# Fitting a three-helix minibinder to a greasy, positively charged groove on a TetR-family regulator

The target is a TetR family transcriptional regulator from Candidatus Bathyarchaeota archaeon; proteins of this family typically bind DNA and switch genes off. The site poses a mixed chemical problem. Its floor is made of small and medium greasy side chains on helices, which reward close, water-excluding contact. Around them sit several arginines and a lysine, whose positive charge has to be answered or at least not opposed. A binder must do both jobs at once, with few residues to spare.

Target sequence: MDRVIERDKDKKIQSIKQGLTDLIAQFDYQDVTIRQIAKRAGTSVGIIYHYFPKGKQGILVSIYEDAFKETVFPYLIESQPEQLGERFKSHLDNHRENWQIYRALDQAMIADRESFDEIREDRHRQLKSFATENGYPVEKIDAWITAYNVIDALIHRHLFVDKITKSDQSLVELIQKLYRSIMGG

Starting binder sequence, 71 residues: DDNDDLDDLFKKFIDFLDKYDKGSPRFKKVFKALIEIFKEDGGDAEEFKTVADVLLDMFYFFDGDDFPKLR

Co-folded model of the target and the binder:
Amino acid sequence: MDRVIERDKDKKIQSIKQGLTDLIAQFDYQDVTIRQIAKRAGTSVGIIYHYFPKGKQGILVSIYEDAFKETVFPYLIESQPEQLGERFKSHLDNHRENWQIYRALDQAMIADRESFDEIREDRHRQLKSFATENGYPVEKIDAWITAYNVIDALIHRHLFVDKITKSDQSLVELIQKLYRSIMGG
Amino acid sequence: DDNDDLDDLFKKFIDFLDKYDKGSPRFKKVFKALIEIFKEDGGDAEEFKTVADVLLDMFYFFDGDDFPKLR
Repeated sequence: MDRVIERDKDKKIQSIKQGLTDLIAQFDYQDVTIRQIAKRAGTSVGIIYHYFPKGKQGILVSIYEDAFKETVFPYLIESQPEQLGERFKSHLDNHRENWQIYRALDQAMIADRESFDEIREDRHRQLKSFATENGYPVEKIDAWITAYNVIDALIHRHLFVDKITKSDQSLVELIQKLYRSIMGG
Repeated sequence: DDNDDLDDLFKKFIDFLDKYDKGSPRFKKVFKALIEIFKEDGGDAEEFKTVADVLLDMFYFFDGDDFPKLR
């Protein structure tokens, strides 16, 4: 009984997240409403607010946090120096392929700085837990967060505003050098 | 005519970094790293200014410090 209830909750959460993902592929994030998400997910507005008290922004953040855990955390712990270029290229390619989510995140964070501060603090806690579980030196977490924020800001500018460098490869090379300097040099 | 060249931008940033007492050591390390990368590998002033502006906005957004924009 409890296991069936837990799976039903998980399915509802995923349906809500998929509803937002589908809508931002077609519409600007600012124009998407909770009622549209509820309709797309086959649920009610009340159920959405039950799982996501912060509404649309909470759903978007949850989608981003899944991607962060699956794609970002592994390269923190498992990347060898010679793999960094490939990892940063994959990071850039992921942003290009999923640009609607990342641009929506930028819009939401600019509109509500306090929610961004909460997201940052929660991300910090998740990173610390992941690093501890995997034996990563906790004292390097702040440097890594700085490096990640630098990389993310440059990728977002390059892809979503104006190219910074002549090519994606030139940006990856710049990012790799900045990362090395921040983390160790 | 382009009045901004890379060496002038480096001098401006180095002067800013030397005078700015409130920036974190990590903030200053990132900008010094950026200057060294552009000195060694080359690049044009517009690339440097764009990167530096992105990083200044990022640090302002996260730390809340007042930083002048590059000119």

On the target, the greasy part includes A143, V150, A153, L154, L174, L178 and I182. The positive charge comes from R113, R120, R157 and K177, with one acid, D142, near the edge. The binder meets this surface with its helices 2 and 3. From helix 2, R26 lies on D142, A143 and T146, I37 rests on L174, K177 and L178, and D41 forms a salt bridge with K177. From helix 3, V54, L55 and M58 cover the stretch from N149 to R157, while F61 and F62 reach R113 and R120.

Every structure here, and every gain, loss or tie, is a computer estimate, not a laboratory measurement.

Each variant below is built on the template, the best-ranked design so far. A variant's mutations are carried forward only if it ranks better and becomes the new template.

## L34->Y

What happens when binder L34, on helix 2, becomes tyrosine? In the template, the leucine only grazes target L174 and L178.

Prediction: the variant ranks about level with the template, which stays unchanged. Y34 now rests firmly on L174, and binder T50 gains contact with R157, but K29 lets go of I182 and E47 of T165. The likely reading is that the larger aromatic ring gains locally about what is given up elsewhere.

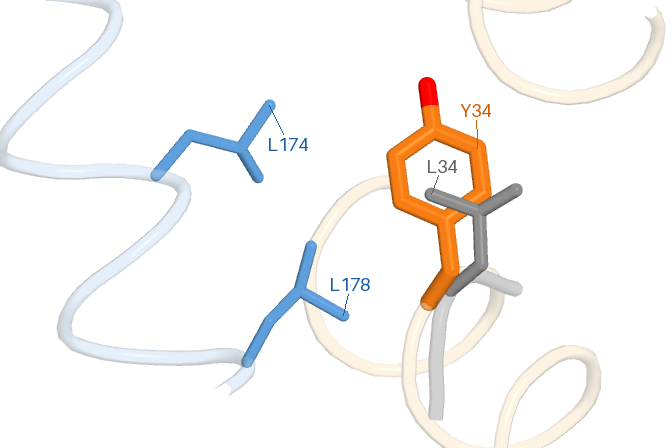
Close-up of L34->Y beside target residues L174 and L178, with the old side chain in gray, the new one in orange and the target in blue. Only one of the repeated predictions is pictured each time, with dashes for its possible hydrogen bonds; only those that persist from model to model count as bonds in the text.

## D41->R, V54->L and F61->L

What if three binder positions change together? D41, on helix 2, holds a salt bridge with target K177. V54, on helix 3, sits against A153, L154 and R157. F61, near the end of helix 3, lies on R113 and also makes a hydrogen bond to it through its own backbone.

Prediction: this is a poorer predicted binder, and the template is kept. R41 merely skims L174 and K177, L54 keeps all of valine's contacts, and L61 has no lasting contact with the target. Placing a positive arginine by a positive lysine probably hurts, but the three mutations cannot be separated here.

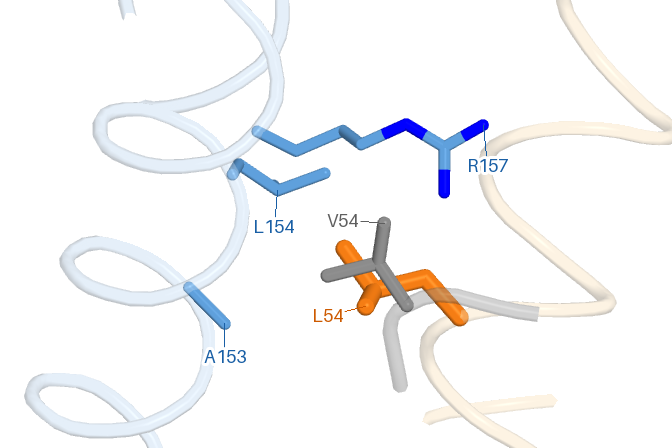
Close-up of V54->L beside target residues A153, L154 and R157.

## F61->H

How much depends on the phenylalanine at binder position 61? It covers target R113, and its backbone hydrogen-bonds to the same arginine.

Prediction: there is no real change in rank, and the template stands. H61 loses both interactions with R113, while T50 picks up R157. The contact at R113 seems to be worth little by itself, perhaps because it lies near the rim of the interface.

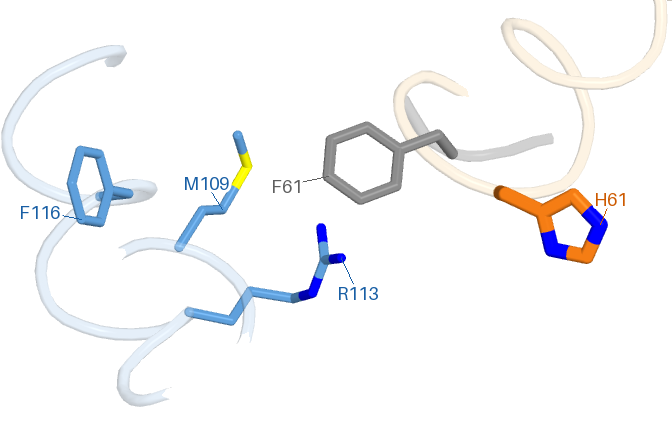
Close-up of F61->H beside target residues M109, R113 and F116.

## K29->P

Can helix 2 of the binder accept a proline at position 29? The lysine there lies along target I182.

Prediction: the variant comes out even with the template, which is retained. P29 has no steady contact with the target. In exchange, V51 settles on L174, and the backbone of F62 hydrogen-bonds to R113. Proline usually disfavors the middle of a helix, yet no penalty shows in this prediction; the new contacts may offset the lost one.

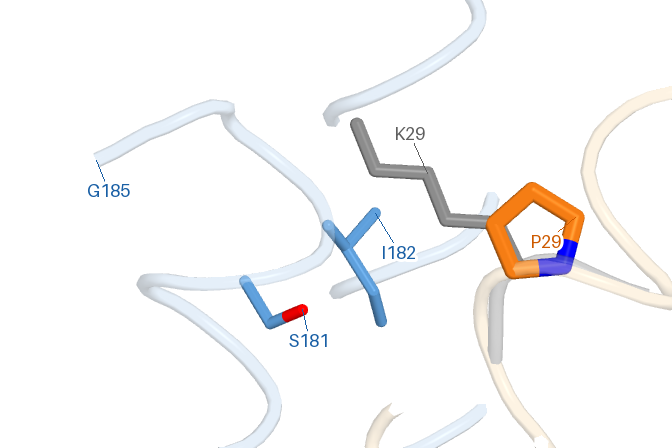
Close-up of K29->P beside target residues S181, I182 and G185.

## F10->I

Does a residue far from the target matter? F10 is on helix 1 of the binder and touches nothing on the target.

Prediction: predicted binding is stronger, and F10->I is carried forward into a new template. I10 does not touch the target either, so the contacts do not explain the gain. An effect within the binder itself is possible, but nothing here shows it.

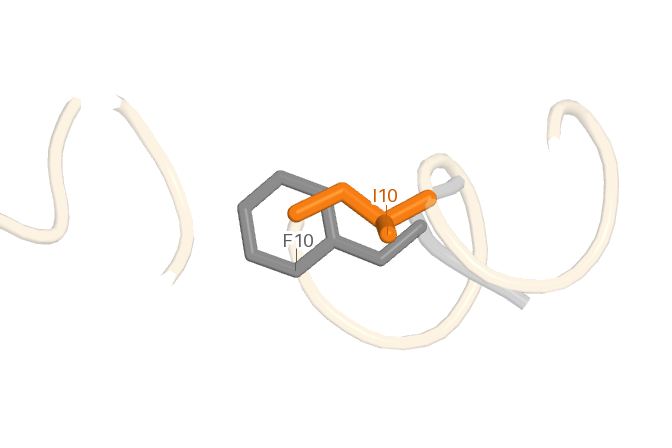
Close-up of F10->I, with no target residue near enough to be drawn.

## K29->P, A33->I and F38->Y

What do three mutations along helix 2 do together? In the current template, the K29 side chain hydrogen-bonds to the backbone of target I182 and lies against that residue. A33 just brushes L178 and S181, and F38 has a similarly light touch on L174.

Prediction: the variant ranks about the same, so the template does not change. P29 loses its hold on I182, but I33 now covers S181 and I182. Y38 still only brushes L174. Contacts from R26 to T146, V30 to V150 and the F62 backbone to R120 disappear. The bulkier, greasy isoleucine plausibly makes up for part of these losses.

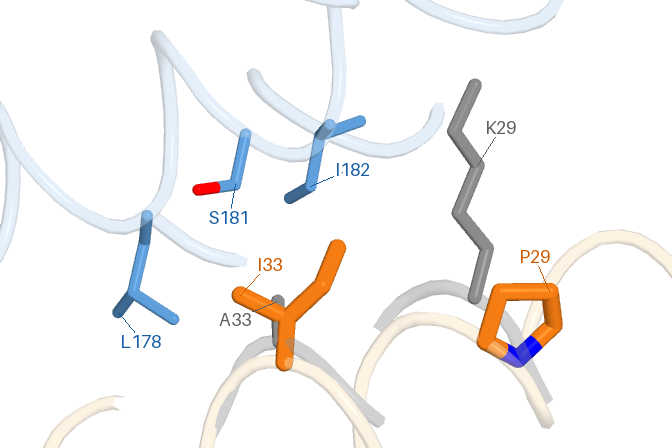
Close-up of K29->P and A33->I beside target residues L178, S181 and I182.

## L55->I, Y60->E and F62->Y

How does helix 3 respond to three mutations of its own? L55 sits on target V150 and L154. Y60 has a slight contact with R113. F62 lies on R120, and its backbone hydrogen-bonds there too.

Prediction: neither better nor worse to any clear degree, and the template remains. I55 keeps V150 but gives up L154, and E60 has no steady partner. Y62 keeps the backbone hydrogen bond to R120 while its ring moves onto F116 and N149. Tyrosine remains aromatic, which may be why the change at 62 is tolerated.

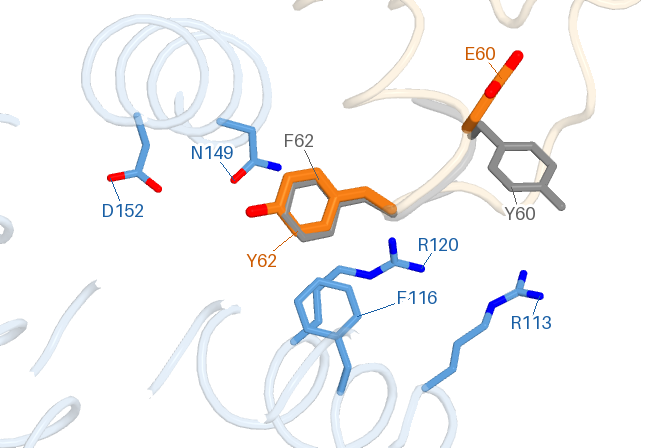
Close-up of Y60->E and F62->Y beside target residues R113, F116, R120, N149 and D152.

## E47->K, F61->M and F62->M

What if a charge is reversed and two aromatic rings are replaced? E47, at the start of helix 3, rests on target T165. F61 lies on M109, and F62 covers R120 as well as hydrogen-bonding to it through the backbone.

Prediction: predicted binding is weaker, and the template is kept. K47 has only light contact with I164 and T165, M61 stays on M109, and M62 leaves R120 for N149. Losing an aromatic ring beside a positive arginine is a reasonable suspect, though the lysine at 47 could share the blame.

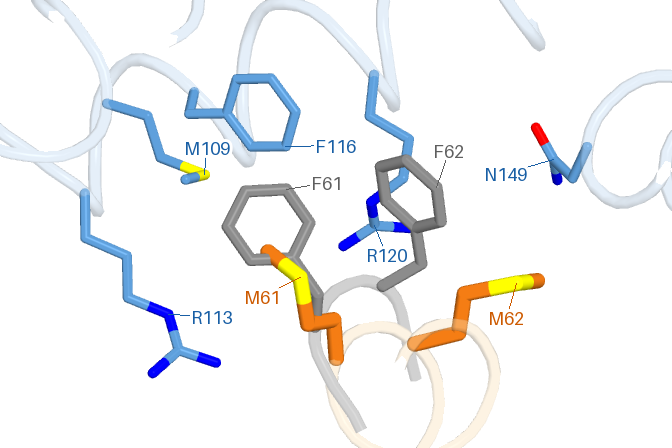
Close-up of F61->M and F62->M beside target residues M109, R113, F116, R120 and N149.

## D4->E, Y60->E and F62->Y

What if the pair at 60 and 62 returns with a different companion? D4, on helix 1, is away from the target. Y60 again brushes R113, and F62 again lies on R120 with a backbone hydrogen bond.

Prediction: the result is a tie, and nothing is carried forward. E4 and E60 make no steady contact with the target. Y62 lies on both R120 and N149, though its backbone hydrogen bond is gone. An aromatic ring with a polar hydroxyl seems to suit this mixed spot about as well as phenylalanine does.

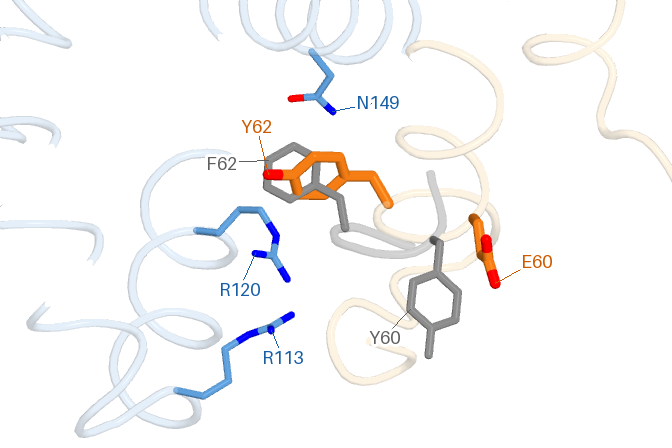
Close-up of Y60->E and F62->Y beside target residues R113, R120 and N149.

## I37->L, D41->A and M58->N

What happens when mutations reach the center of both contacting helices? I37 covers target K177 and L178, D41 pairs with K177, and M58 sits over N149, V150 and A153.

Prediction: the variant ranks far worse, and the template stays. The whole binder shifts on the target. L37 touches L174 and K177, A41 touches nothing steadily, and N58 keeps only A153. F61 also loses M109, and F62 loses R120. Removing a negative charge opposite lysine and putting a polar side chain on a greasy patch both look costly, but their shares are unknown.

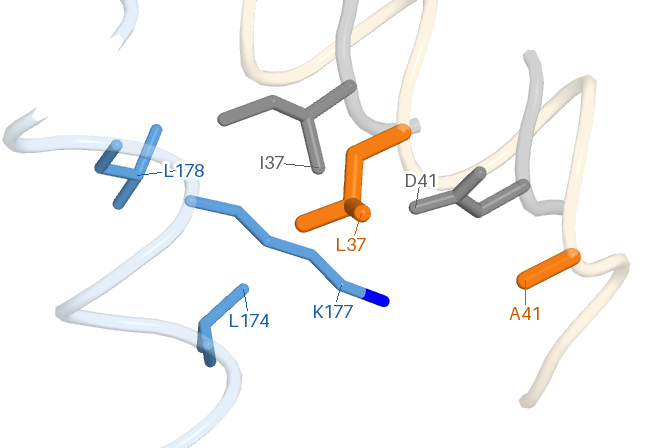
Close-up of I37->L and D41->A beside target residues L174, K177 and L178.

## I37->Y, E47->T and V54->W

Can larger rings fill the groove? I37 lies on target K177 and L178, E47 on T165, and V54 on A153, L154 and R157.

Prediction: this is a much poorer predicted binder, and the template is unchanged. Y37 contacts only L174, and T47 moves to I164. W54 gains a side-chain hydrogen bond to the backbone of A153 but loses L154. Elsewhere, D41 gives up its salt bridge with K177, which E40 takes over. The large rings probably fit poorly where compact side chains sat, though the variant does not show which mutation matters most.

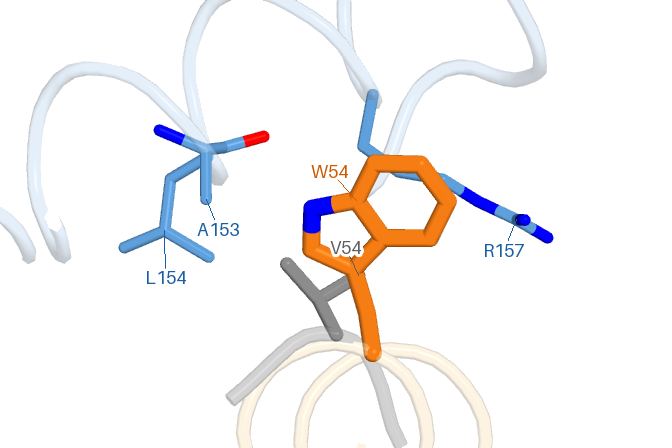
Close-up of V54->W beside target residues A153, L154 and R157.

## L55->I

What does the L55 mutation do alone? The leucine lies on target V150 and L154.

Prediction: the rank barely moves, and the template holds. I55 keeps V150 and loses L154, just as it did in company. The two side chains are equally greasy and similar in size, which likely explains the tolerance.

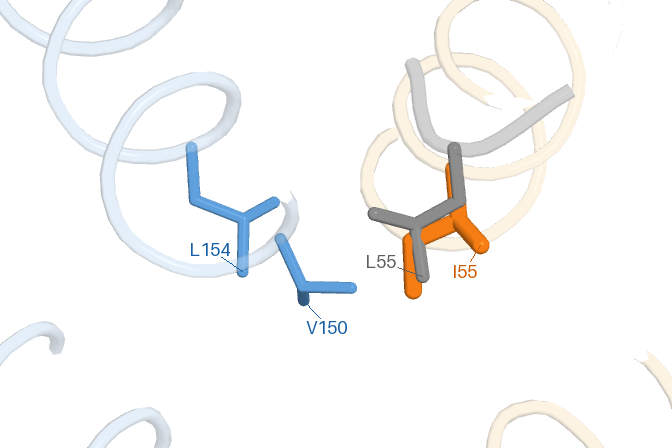
Close-up of L55->I beside target residues V150 and L154.

## R26->L, Y60->E and F62->Y

And if the 60 and 62 pair is joined by a mutation at the start of helix 2? R26 rests on target T146, Y60 brushes R113, and F62 lies on R120 with its backbone hydrogen bond.

Prediction: the variant ranks better, and all three mutations enter the new template. L26 spreads over D142, A143 and T146, E60 is free of the target, and Y62 lies on R120 and N149. F59 also gains T146. Since the 60 and 62 pair twice made no clear difference in other company, R26->L is the likelier source of the gain, perhaps because a greasy side chain suits A143. It is not tested alone.

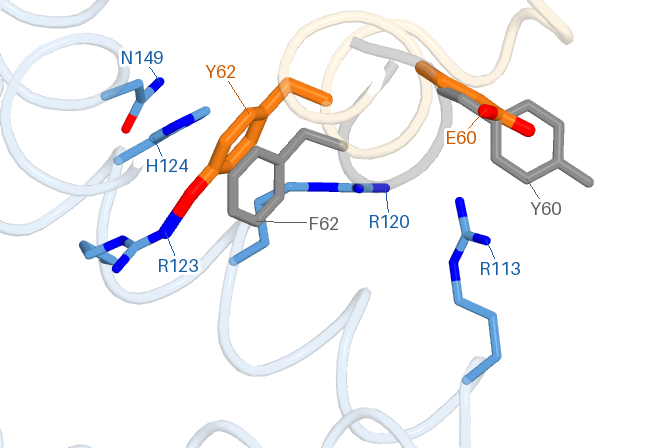
Close-up of Y60->E and F62->Y beside target residues R113, R120, R123, H124 and N149.

## I37->V, F38->L and F59->I

What if three greasy residues are swapped for smaller greasy ones? I37 covers target L174, K177 and L178, F38 grazes L174, and F59 rests on T146.

Prediction: predicted binding is far weaker, and the template stays. V37 loses L178, L38 still only grazes L174, and I59 loses T146. K29 also releases I182, and E47 releases T165. New contacts from F27 to T146, D41 to K177 and F61 to R120 do not rescue the rank. Smaller side chains may leave the surface less well filled, but no single mutation can be blamed.

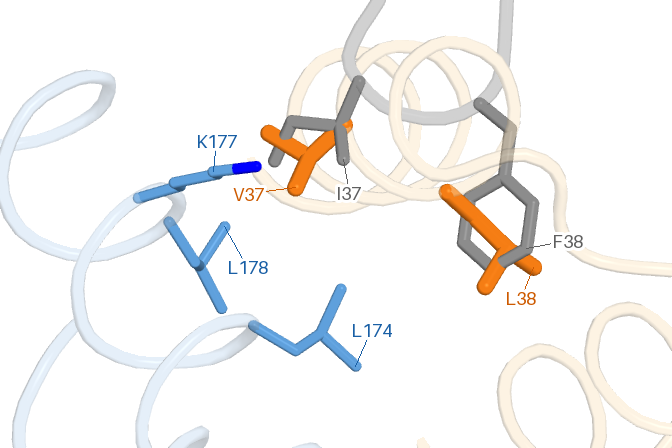
Close-up of I37->V and F38->L beside target residues L174, K177 and L178.

## G43->M

Can the loop between helices 2 and 3 carry a side chain that reaches the target? G43 has no steady contact there.

Prediction: the variant ranks far worse, and the template is retained. M43 does land on L174, D41 gains packing on K177, and L70 reaches R123. But L55 loses L154, F59 loses T146, and F61 loses M109. With only one mutation, the drop belongs to G43->M. Glycine is the smallest and most flexible residue, so a bulky replacement may disturb how the two helices sit.

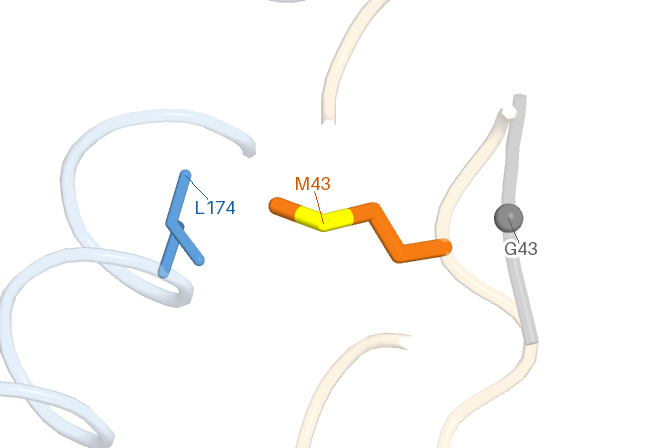
Close-up of G43->M beside target residue L174.

## The best design and what this target wants

The best-ranked design carries F10->I, R26->L, Y60->E and F62->Y, and is a better predicted binder than the starting design.

Final binder sequence: DDNDDLDDLIKKFIDFLDKYDKGSPLFKKVFKALIEIFKEDGGDAEEFKTVADVLLDMFEFYDGDDFPKLR

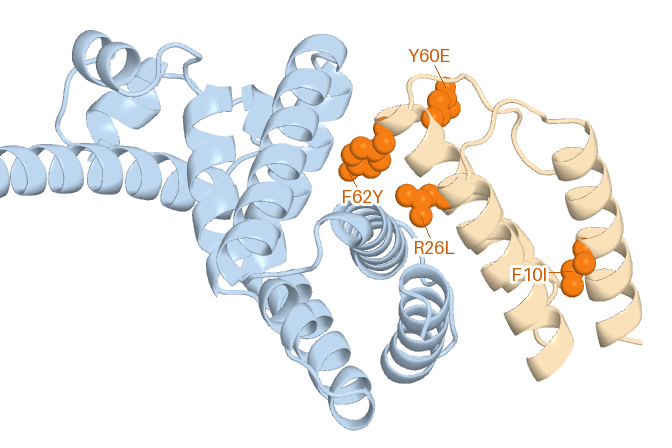
The whole final complex, with the target in pale blue, the binder in pale orange and the side chains that differ from the start as orange spheres.

The predictions favor a greasy helix 2 with one well-placed acid. Leucine at 26 suits the patch around A143 and T146, with the caution that it arrived in company. Isoleucine at 37 is worth keeping over L174, K177 and L178: leucine, tyrosine and valine all appear in variants that rank far worse, though never alone. An acid at 41 answers K177; both variants that replace it rank lower, again with other mutations present.

On helix 3, the predictions favor compact, greasy residues facing V150, A153 and L154. Valine at 54 and methionine at 58 are the safer choices, while leucine and isoleucine serve about equally at 55. Position 62 seems to want an aromatic ring near R120 and N149, and either phenylalanine or tyrosine will do. Phenylalanine at 59, against T146, is also best left alone, on evidence from one mixed variant.

Other positions are more forgiving. Proline at 29, tyrosine at 34 and histidine at 61 each leave the rank about level, so losing a single contact near the edge need not matter.

What to avoid is a positive charge facing K177, a polar side chain at 58, oversized rings at 37 and 54, and, most clearly, a bulky residue in place of G43. That last case carries the broadest lesson: a new contact is no gain if it costs the contacts around it. The gain from F10->I adds a caution, since contacts with the target do not account for every predicted improvement.